# Redesigning an antibody against a Rap1a domain protein

An arginine projects from a helix of the target, a Rap1a immunity protein domain-containing protein from Betaproteobacteria, and hydrogen-bonds to the backbone of an antibody Fv. The surrounding site comprises a helical surface and a loop bearing serines and a glutamate.

Target: MKLFRIIPLIIGAVLLSQANAFAQSDLPKNDASTAALVELCKNLNDTDAQNFCFGFGEGVYQTYLANRNAKQKPSICFSSEAGTREVILQEFLAWNQSNPQFNQERAAKTLVRFFEARYPCK

Starting antibody: VH: QVQLQQSGDDLVKPGASVKLSCKASGYTFTDYAMDWIKQRPGQGLEWIGRIDPKNGEIYYNEIFKGKATLTVDISSSTAYIQLSSLSSEDSAVYFCARRGEKTPNPAYWGQGTSVTVSS VL: DIQMTQSPASLSASVGETVTITCRTSGDISVFLAWYQQKQGKSPQLLVYNTNILADGVPSRFSGSGSVTQYTLKISSLQPEDFGNYYCQHTNRSPYTFGGGTKVEIK

Predicted complex (target, then binder):
């Protein structure tokens, strides 16, 4: 069993590390788009790509938290039913297949949209 | 290897209660929620509920609230379902199942425990 | 609660045939649908999750598709071990209900 299955708390540091360690052939042509992120994240055999995917997703979520108004109702609520990062990544990839209209949008925006669709607040 | 060993079959009288067990091994018990599923003879599968052993949080199918009570004993890595006020409609095989590593869906199943309610 | 309607309730097929099983949902489950196989007297086994992802060890003759409210399991080139019951399940929101099942029998 690989130790990378549960790394919820060090995404920001992983993002910075992965930016410096990018394999040039794995860089998406439009690295801001949903399609580019999805292409990279599908590379399940590439540990660097997987770490980037997990770090990017955590970074998006932490940015949402940092910028939300704490006095307003949140739009994303992870429950104890939320799986590991591996589960969430597979859900995002499956959800994206049925939502290709977002492929040309900014990946961070699409991830927030996915989190809101899959993990809404009551 | 993940294993879920369920308790032996029960023959019970109407109106009684029964408590079924599911002993987990081969993984860290508190890392994965446990589902319970009912299957009446010759019928399909009915999802009863899910219990998270880490925090004791339970999600019931509403039709089983008041019928089923889910609990865990972390020290023995065992999940339980108690069925109350038994009637003939409760005669079924009861499965415990743990989700997969990459899916919230039940991927590892116990062998099932048959409960027969007869007068 | 989301109701899961499977069709057909049963079908007969020969080894080597291709069969298709459909699951319709009463509400949008996005793509969070799984398929299970249950052989007589055995526990269910997960075949497919998230619509089209094969569980570990599941042969590639199984495939899933669909979205929103209509989902399909396809079994290409049926083998003797594929006869049994098949169930869909959603994990969109609790309760995580199952379909009524489809029995696949040898012709």
């Amino acid at each position: 069993m690989k130790l990378f299955r549960i790394i919820p708390l060090i995404i920001g540091a992983v993002l910075l590390s992965q930016a410096n360690a990018f394999a040039q052939s794995d860089l998406p042509k439009n690295d801001a788009s949903t399609a580019a992120l999805v292409e990279l994240c599908k590379n399940l055999n590439d540990t660097d790509a997987q770490n980037f995917c997990f770090g990017f997703g955590e970074g998006v979520y932490q940015t949402y938290l940092a910028n939300r108004n704490a006095k307003q109702k949140p739009s994303i609520c992870f429950s104890s039913e939320a799986g590991t990062r591996e589960v969430i990544l597979q859900e995002f990839l499956a959800w994206n297949q049925s939502n290709p209209q977002f492929n040309q949008e900014r990946a961070a925006k699409t991830l927030v949209r996915f989190f809101e669709a899959r993990y809404p607040c009551k | 290897q993940v294993q879920l060993q369920q308790s032996g079959d029960d023959l019970v009288k109407p109106g009684a209660s029964v408590k079924l067990s599911c002993k987990a091994s081969g993984y860290t018990f508190t890392d994965y929620a446990m589902d319970w599923i009912k299957q009446r003879p010759g019928q399909g599968l009915e999802w009863i509920g899910r219990i998270d052993p880490k925090n004791g949080e339970i999600y019931y199918n509403e039709i089983f609230k008041g019928k089923a009570t889910l609990t865990v004993d972390i020290s023995s890595s065992t999940a339980y379902i108690q069925l109350s006020s038994l009637s003939s409609e409760d005669s079924a095989v009861y499965f415990c199942a743990r989700r997969g590593e990459k899916t919230p869906n039940p991927a590892y199943w116990g062998q099932g425990t048959s409960v027969t309610v007869s007068s | 609660d989301i109701q899961m309607t499977q069709s057909p309730a049963s079908l007969s097929a020969s080894v080597g045939e291709t069969v298709t099983i459909t699951c319709r949902t009463s509400g949008d489950i996005s793509v969070f649908l799984a398929w299970y196989q249950q052989k007589q007297g055995k526990s269910p086994q997960l075949l497919v999750y998230n619509t089209n992802i094969l569980a570990d060890g599941v042969p590639s003759r199984f495939s899933g598709s669909g979205s929103v409210t209509q989902y399909t399991l396809k079994i290409s080139s049926l083998q003797p071990e594929d006869f049994g019951n098949y169930y869909c399940q959603h994990t969109n929101r609790s309760p995580y209900t199952f379909g009524g099942g489809t029995k696949v029998e040898i012709k």

All structures and outcomes here come from computation, not experiment. Numbering runs sequentially along each chain. Antibody residues are marked VH or VL, and unmarked residues belong to the target. Each round mutates the baseline, the best design so far.

## Round 1: VH K102W

Problem: VH Lys102, in CDR-H3, rests against Gln90. What is K102W likely to do to binding?

Solution: Likely nothing, so the baseline stays. Tryptophan keeps that contact and reaches Leu44 and Glu86, but covering more surface apparently adds little.

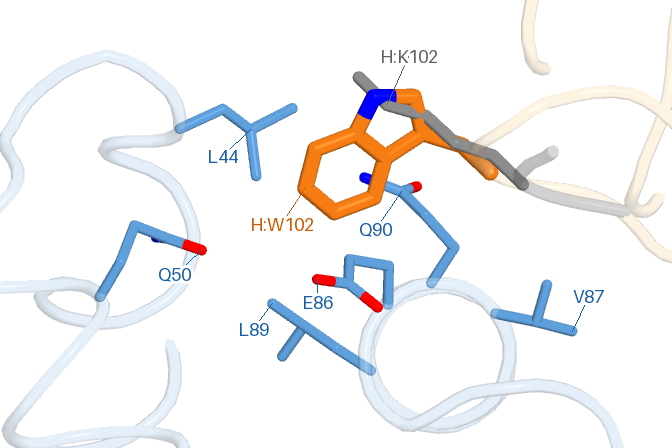
VH K102W near Leu44, Glu86 and Gln90, with the old side chain gray, the new one orange and target residues blue. Each close-up shows one of several predicted models, with close polar atoms joined by dashes; the discussion ignores those that don't recur across predictions.

## Round 2: VL F32N

Problem: VL Phe32, in CDR-L1, lies against Glu91 and Arg118. Does F32N give the target a stronger partner?

Solution: No, a much weaker one is predicted, with no reliable binding pose. A small amide probably cannot replace the ring's broad contact.

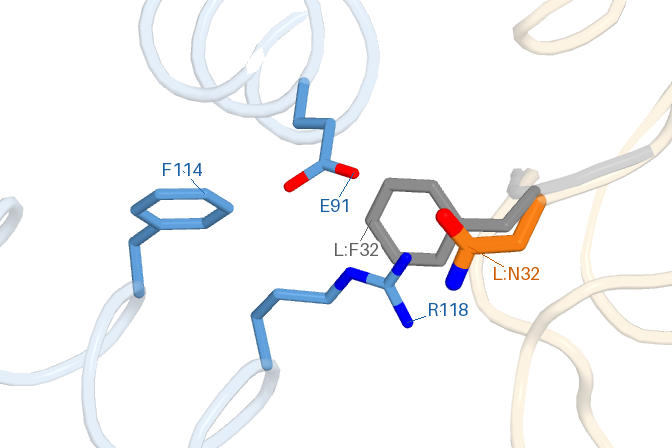
VL F32N overlaid on the baseline pose, with Glu91, Phe114 and Arg118.

## Round 3: VH E57Q

Problem: VH Glu57, in CDR-H2, hydrogen-bonds to Ser80. How would you characterise the effect of E57Q?

Solution: Strongly unfavourable: predicted binding suffers, and the antibody cannot be confidently placed. Glutamine is similar in shape but uncharged, suggesting that the carboxylate, a stronger hydrogen-bond acceptor, matters.

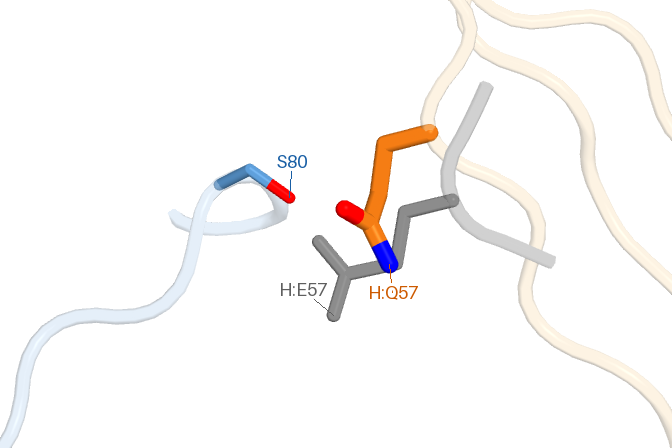
VH E57Q with Ser80.

## Round 4: VL F32Q

Problem: VL Phe32 contacts Glu91 and Arg118. What is F32Q likely to do to binding?

Solution: Likely diminish it greatly. No dependable pose emerges, so a longer amide seems no substitute for the ring either.

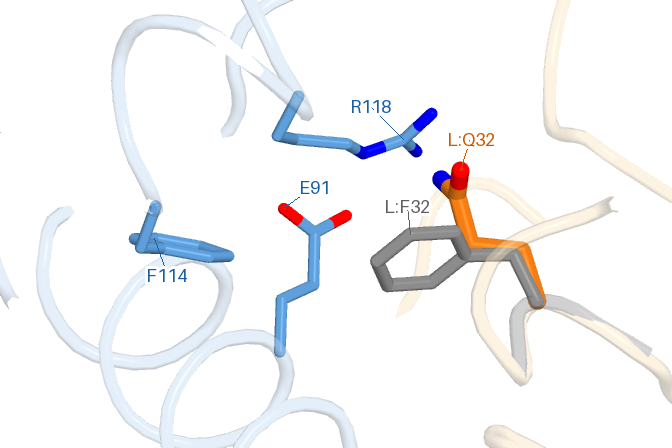
VL F32Q overlaid on the baseline pose, with Glu91, Phe114 and Arg118.

## Round 5: VH E101L

Problem: VH Glu101, in CDR-H3, grazes Thr84 and Val87. Does E101L make a stronger partner?

Solution: No, an equivalent one is predicted, and the baseline stands. Leucine only brushes those residues and Glu86, suggesting a peripheral position.

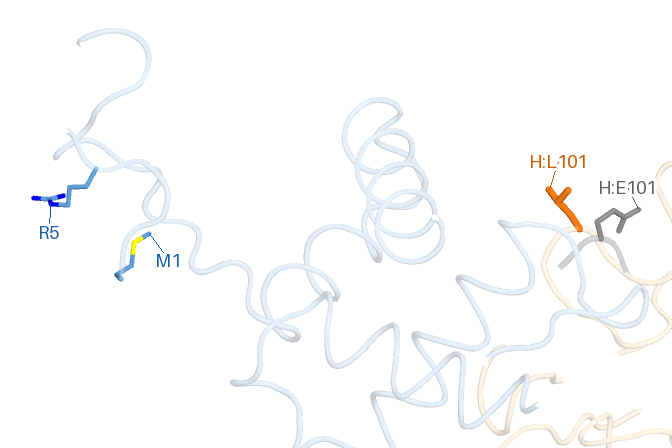
VH E101L with Met1 and Arg5.

## Round 6: VL V31A/Y96W

Problem: VL Val31 (CDR-L1) touches Ala94, and VL Tyr96 (CDR-L3) hydrogen-bonds to Glu81. What effect does V31A/Y96W have?

Solution: A very unfavourable one for modelled binding, leaving the pose uncertain. Reduced packing, the missing hydroxyl or tryptophan's bulk could each be responsible.

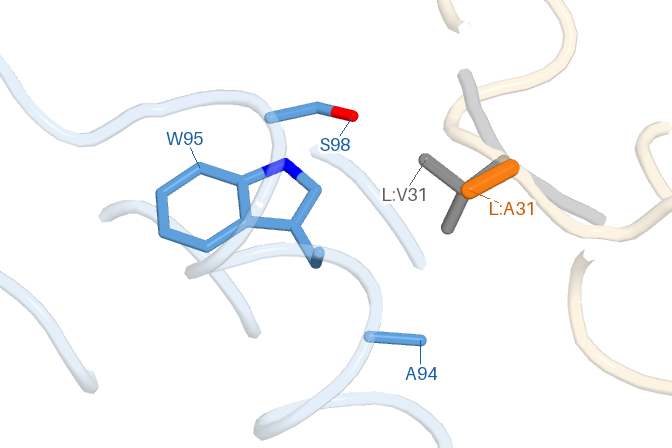
VL V31A overlaid on the baseline pose, with Ala94, Trp95 and Ser98.

## Round 7: VH P104I

Problem: VH Pro104, in CDR-H3, sits against Val87. What is P104I likely to do to binding?

Solution: Likely enhance it, and this becomes the baseline. Isoleucine lightly touches Glu81, Gly83, Val87 and Arg118. These faint contacts hardly explain the gain, though removing proline's constraint may help the loop settle.

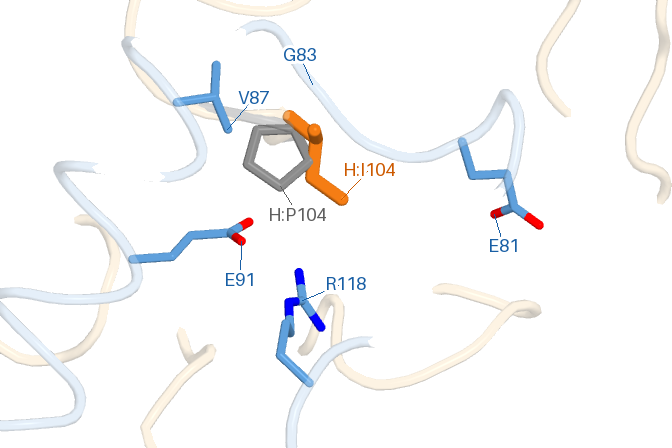
VH P104I with Glu81, Gly83, Val87 and Arg118.

## Round 8: VL N92V

Problem: VL Asn92, in CDR-L3, hydrogen-bonds to Arg118 through its backbone. Does N92V make a stronger partner?

Solution: No, a weaker one is expected. The bond disappears, as does packing elsewhere on Gln90 and Pro120, despite new packing on Ser80 and Glu81. Branched valine may shift the backbone.

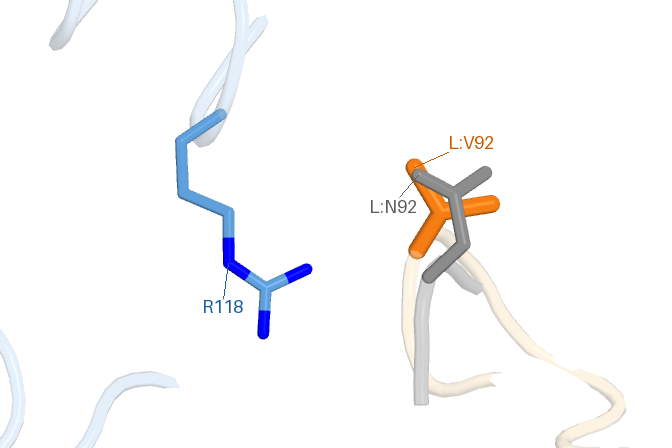
VL N92V with Arg118.

## Round 9: VL Y96R

Problem: VL Tyr96 hydrogen-bonds to Glu81. How would you characterise Y96R?

Solution: Unfavourable: predicted binding suffers. Arginine forms a salt bridge with Glu81 and bonds to its backbone, and VH gains packing on that loop. However, VH Tyr59 and VL Asn92 lose their hydrogen bonds, and VH Lys102 its packing on Gln90. Accommodating the charge pair probably costs more than it returns.

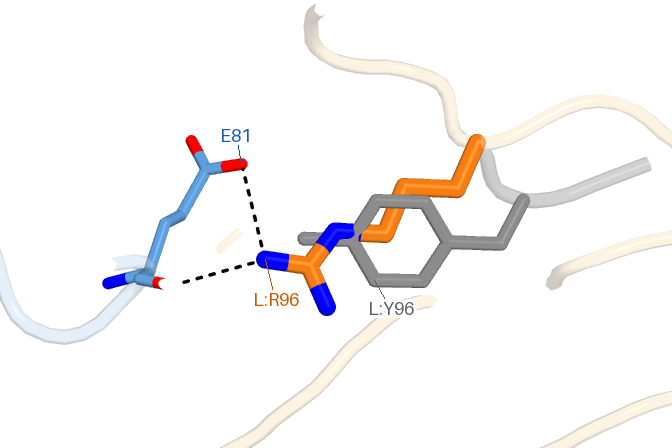
VL Y96R with Glu81.

## Round 10: VL S94N

Problem: VL Ser94, in CDR-L3, skims Glu81. What is S94N likely to do to binding?

Solution: Likely diminish it. Asparagine also skims Glu81, while VL Arg93 stops packing against Pro120. The contacts offer no clear explanation.

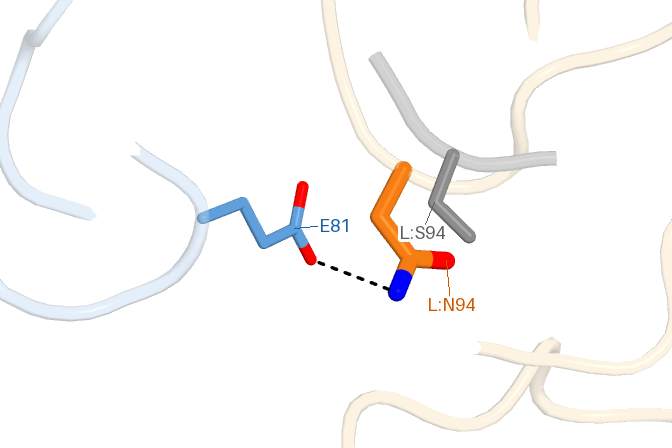
VL S94N with Glu81.

## Round 11: VH K102H/VL T91F

Problem: VH Lys102 meets Gln90, and the backbone of VL Thr91 (CDR-L3) bonds to Arg118. Does K102H/T91F make a stronger partner?

Solution: No, a weaker one is predicted. Phenylalanine retains the backbone bond, but histidine only grazes Glu86, Val87 and Gln90. Either looser packing or phenylalanine's bulk could be the cause.

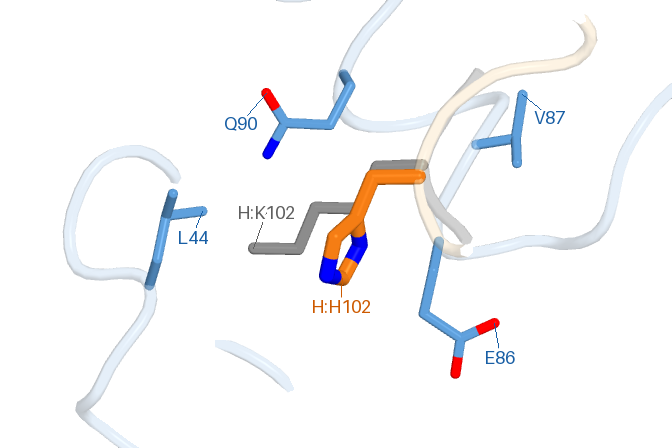
VH K102H with Leu44, Glu86, Val87 and Gln90.

## Round 12: VH Y59Q/E101A

Problem: VH Tyr59 (CDR-H2) bonds to Ser80 and leans on Glu81, while VH Glu101 brushes Thr84, Glu86 and Val87. What effect does Y59Q/E101A have?

Solution: Neutral: computed binding is essentially unaltered, and the baseline stays. Glutamine keeps only the Glu81 contact, and alanine remains peripheral. VL Arg93 loses its Pro120 packing, while VH Glu57 gains packing on Ser80, perhaps compensating.

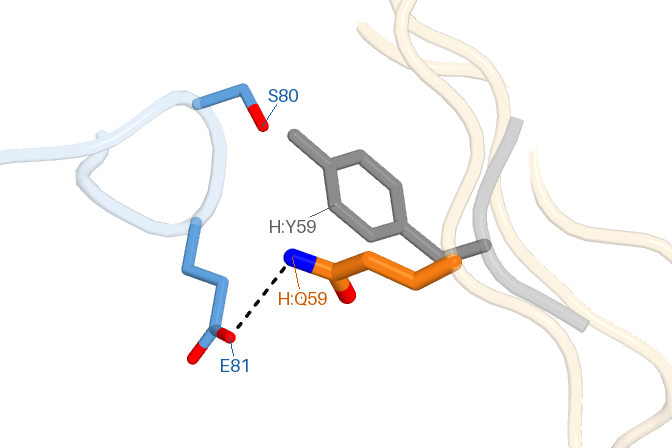
VH Y59Q with Ser80 and Glu81.

## Round 13: VL F32N/S94L

Problem: VL Phe32 covers Glu91 and Arg118, and VL Ser94 skims Glu81. What is F32N/S94L likely to do to binding?

Solution: Likely diminish it sharply, with no trustworthy pose. VL F32N does that alone, so leucine's contribution is unknown.

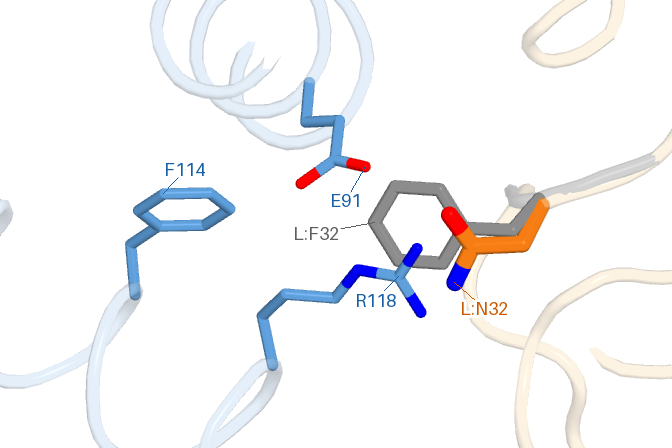
VL F32N overlaid on the baseline pose, with Glu91, Phe114 and Arg118.

## Round 14: VL F32A

Problem: VL Phe32 presses against Glu91 and Arg118. Does F32A make a stronger partner?

Solution: No, a far weaker one is predicted, again without a settled pose. Nonpolar alanine fares like the amides, pointing to loss of the ring as the shared cause.

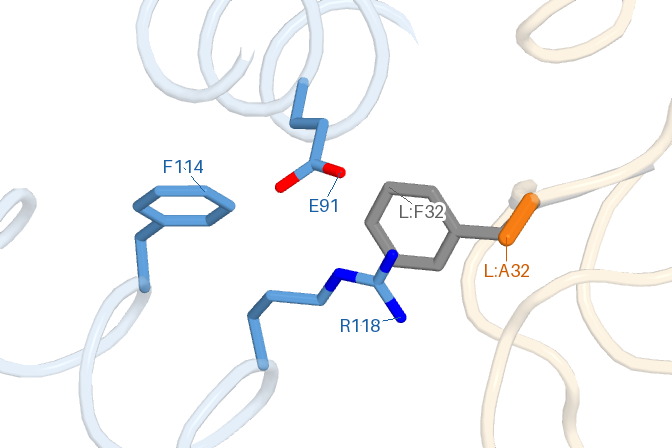
VL F32A overlaid on the baseline pose, with Glu91, Phe114 and Arg118.

## Round 15: VL I53T

Problem: VL Ile53, in CDR-L2, has no consistent target contact. How would you characterise I53T?

Solution: Favourable: predicted binding improves, and the mutation joins the baseline. Threonine brushes Gln90, and VH Asp52 gains packing on Ser80. A smaller, polar residue may suit this polar edge.

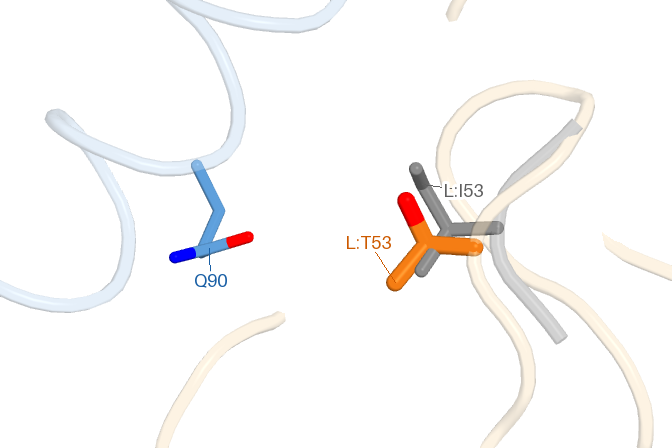
VL I53T with Gln90.

## Round 16: VH E57D/K102L

Problem: VH Glu57 bonds to and rests on Ser80, and VH Lys102 contacts Gln90. What is E57D/K102L likely to do to binding?

Solution: Likely enhance it, so both are kept. Aspartate preserves the charge and Ser80 contacts, while leucine lies against Glu86 and Gln90. A less flexible acid or added nonpolar packing may help, but neither mutation is tested alone.

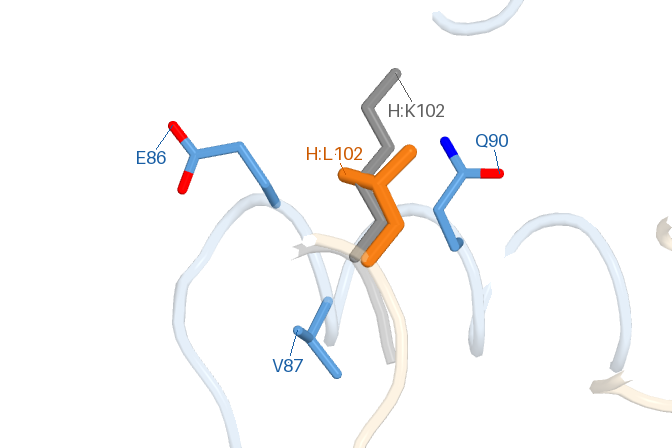
VH K102L with Glu86, Val87 and Gln90.

## The resulting design

The best design carries VH E57D/K102L/P104I and VL I53T, and is predicted to bind far better than the start.

Final antibody: VH: QVQLQQSGDDLVKPGASVKLSCKASGYTFTDYAMDWIKQRPGQGLEWIGRIDPKNGDIYYNEIFKGKATLTVDISSSTAYIQLSSLSSEDSAVYFCARRGELTINPAYWGQGTSVTVSS VL: DIQMTQSPASLSASVGETVTITCRTSGDISVFLAWYQQKQGKSPQLLVYNTNTLADGVPSRFSGSGSVTQYTLKISSLQPEDFGNYYCQHTNRSPYTFGGGTKVEIK

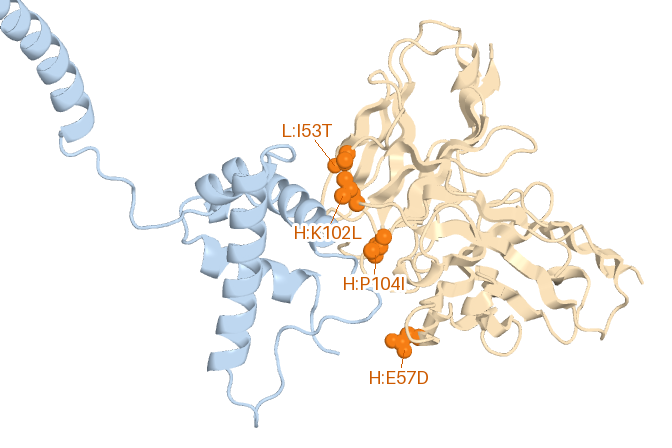
The final complex, with the target pale blue, the antibody pale orange and mutated side chains as orange spheres.

## What this target wants

On the helices, the predictions favour an aromatic ring at VL 32 against Glu91 and Arg118, with the backbones of VL Thr91 and VL Asn92 bonding to that arginine. On the loop, they favour an acid at VH 57 for Ser80, and the hydroxyl-bearing VL Ser94 and VL Tyr96, which both hydrogen-bond to Glu81 in the final model.

Around these anchors, they favour isoleucine at VH 104, small polar threonine at VL 53, and leucine at VH 102 when paired with VH Asp57. They argue against shrinking VL Phe32, neutralising VH 57, putting valine at VL 92, enlarging VL Ser94, or gaining a salt bridge at the expense of existing hydrogen bonds.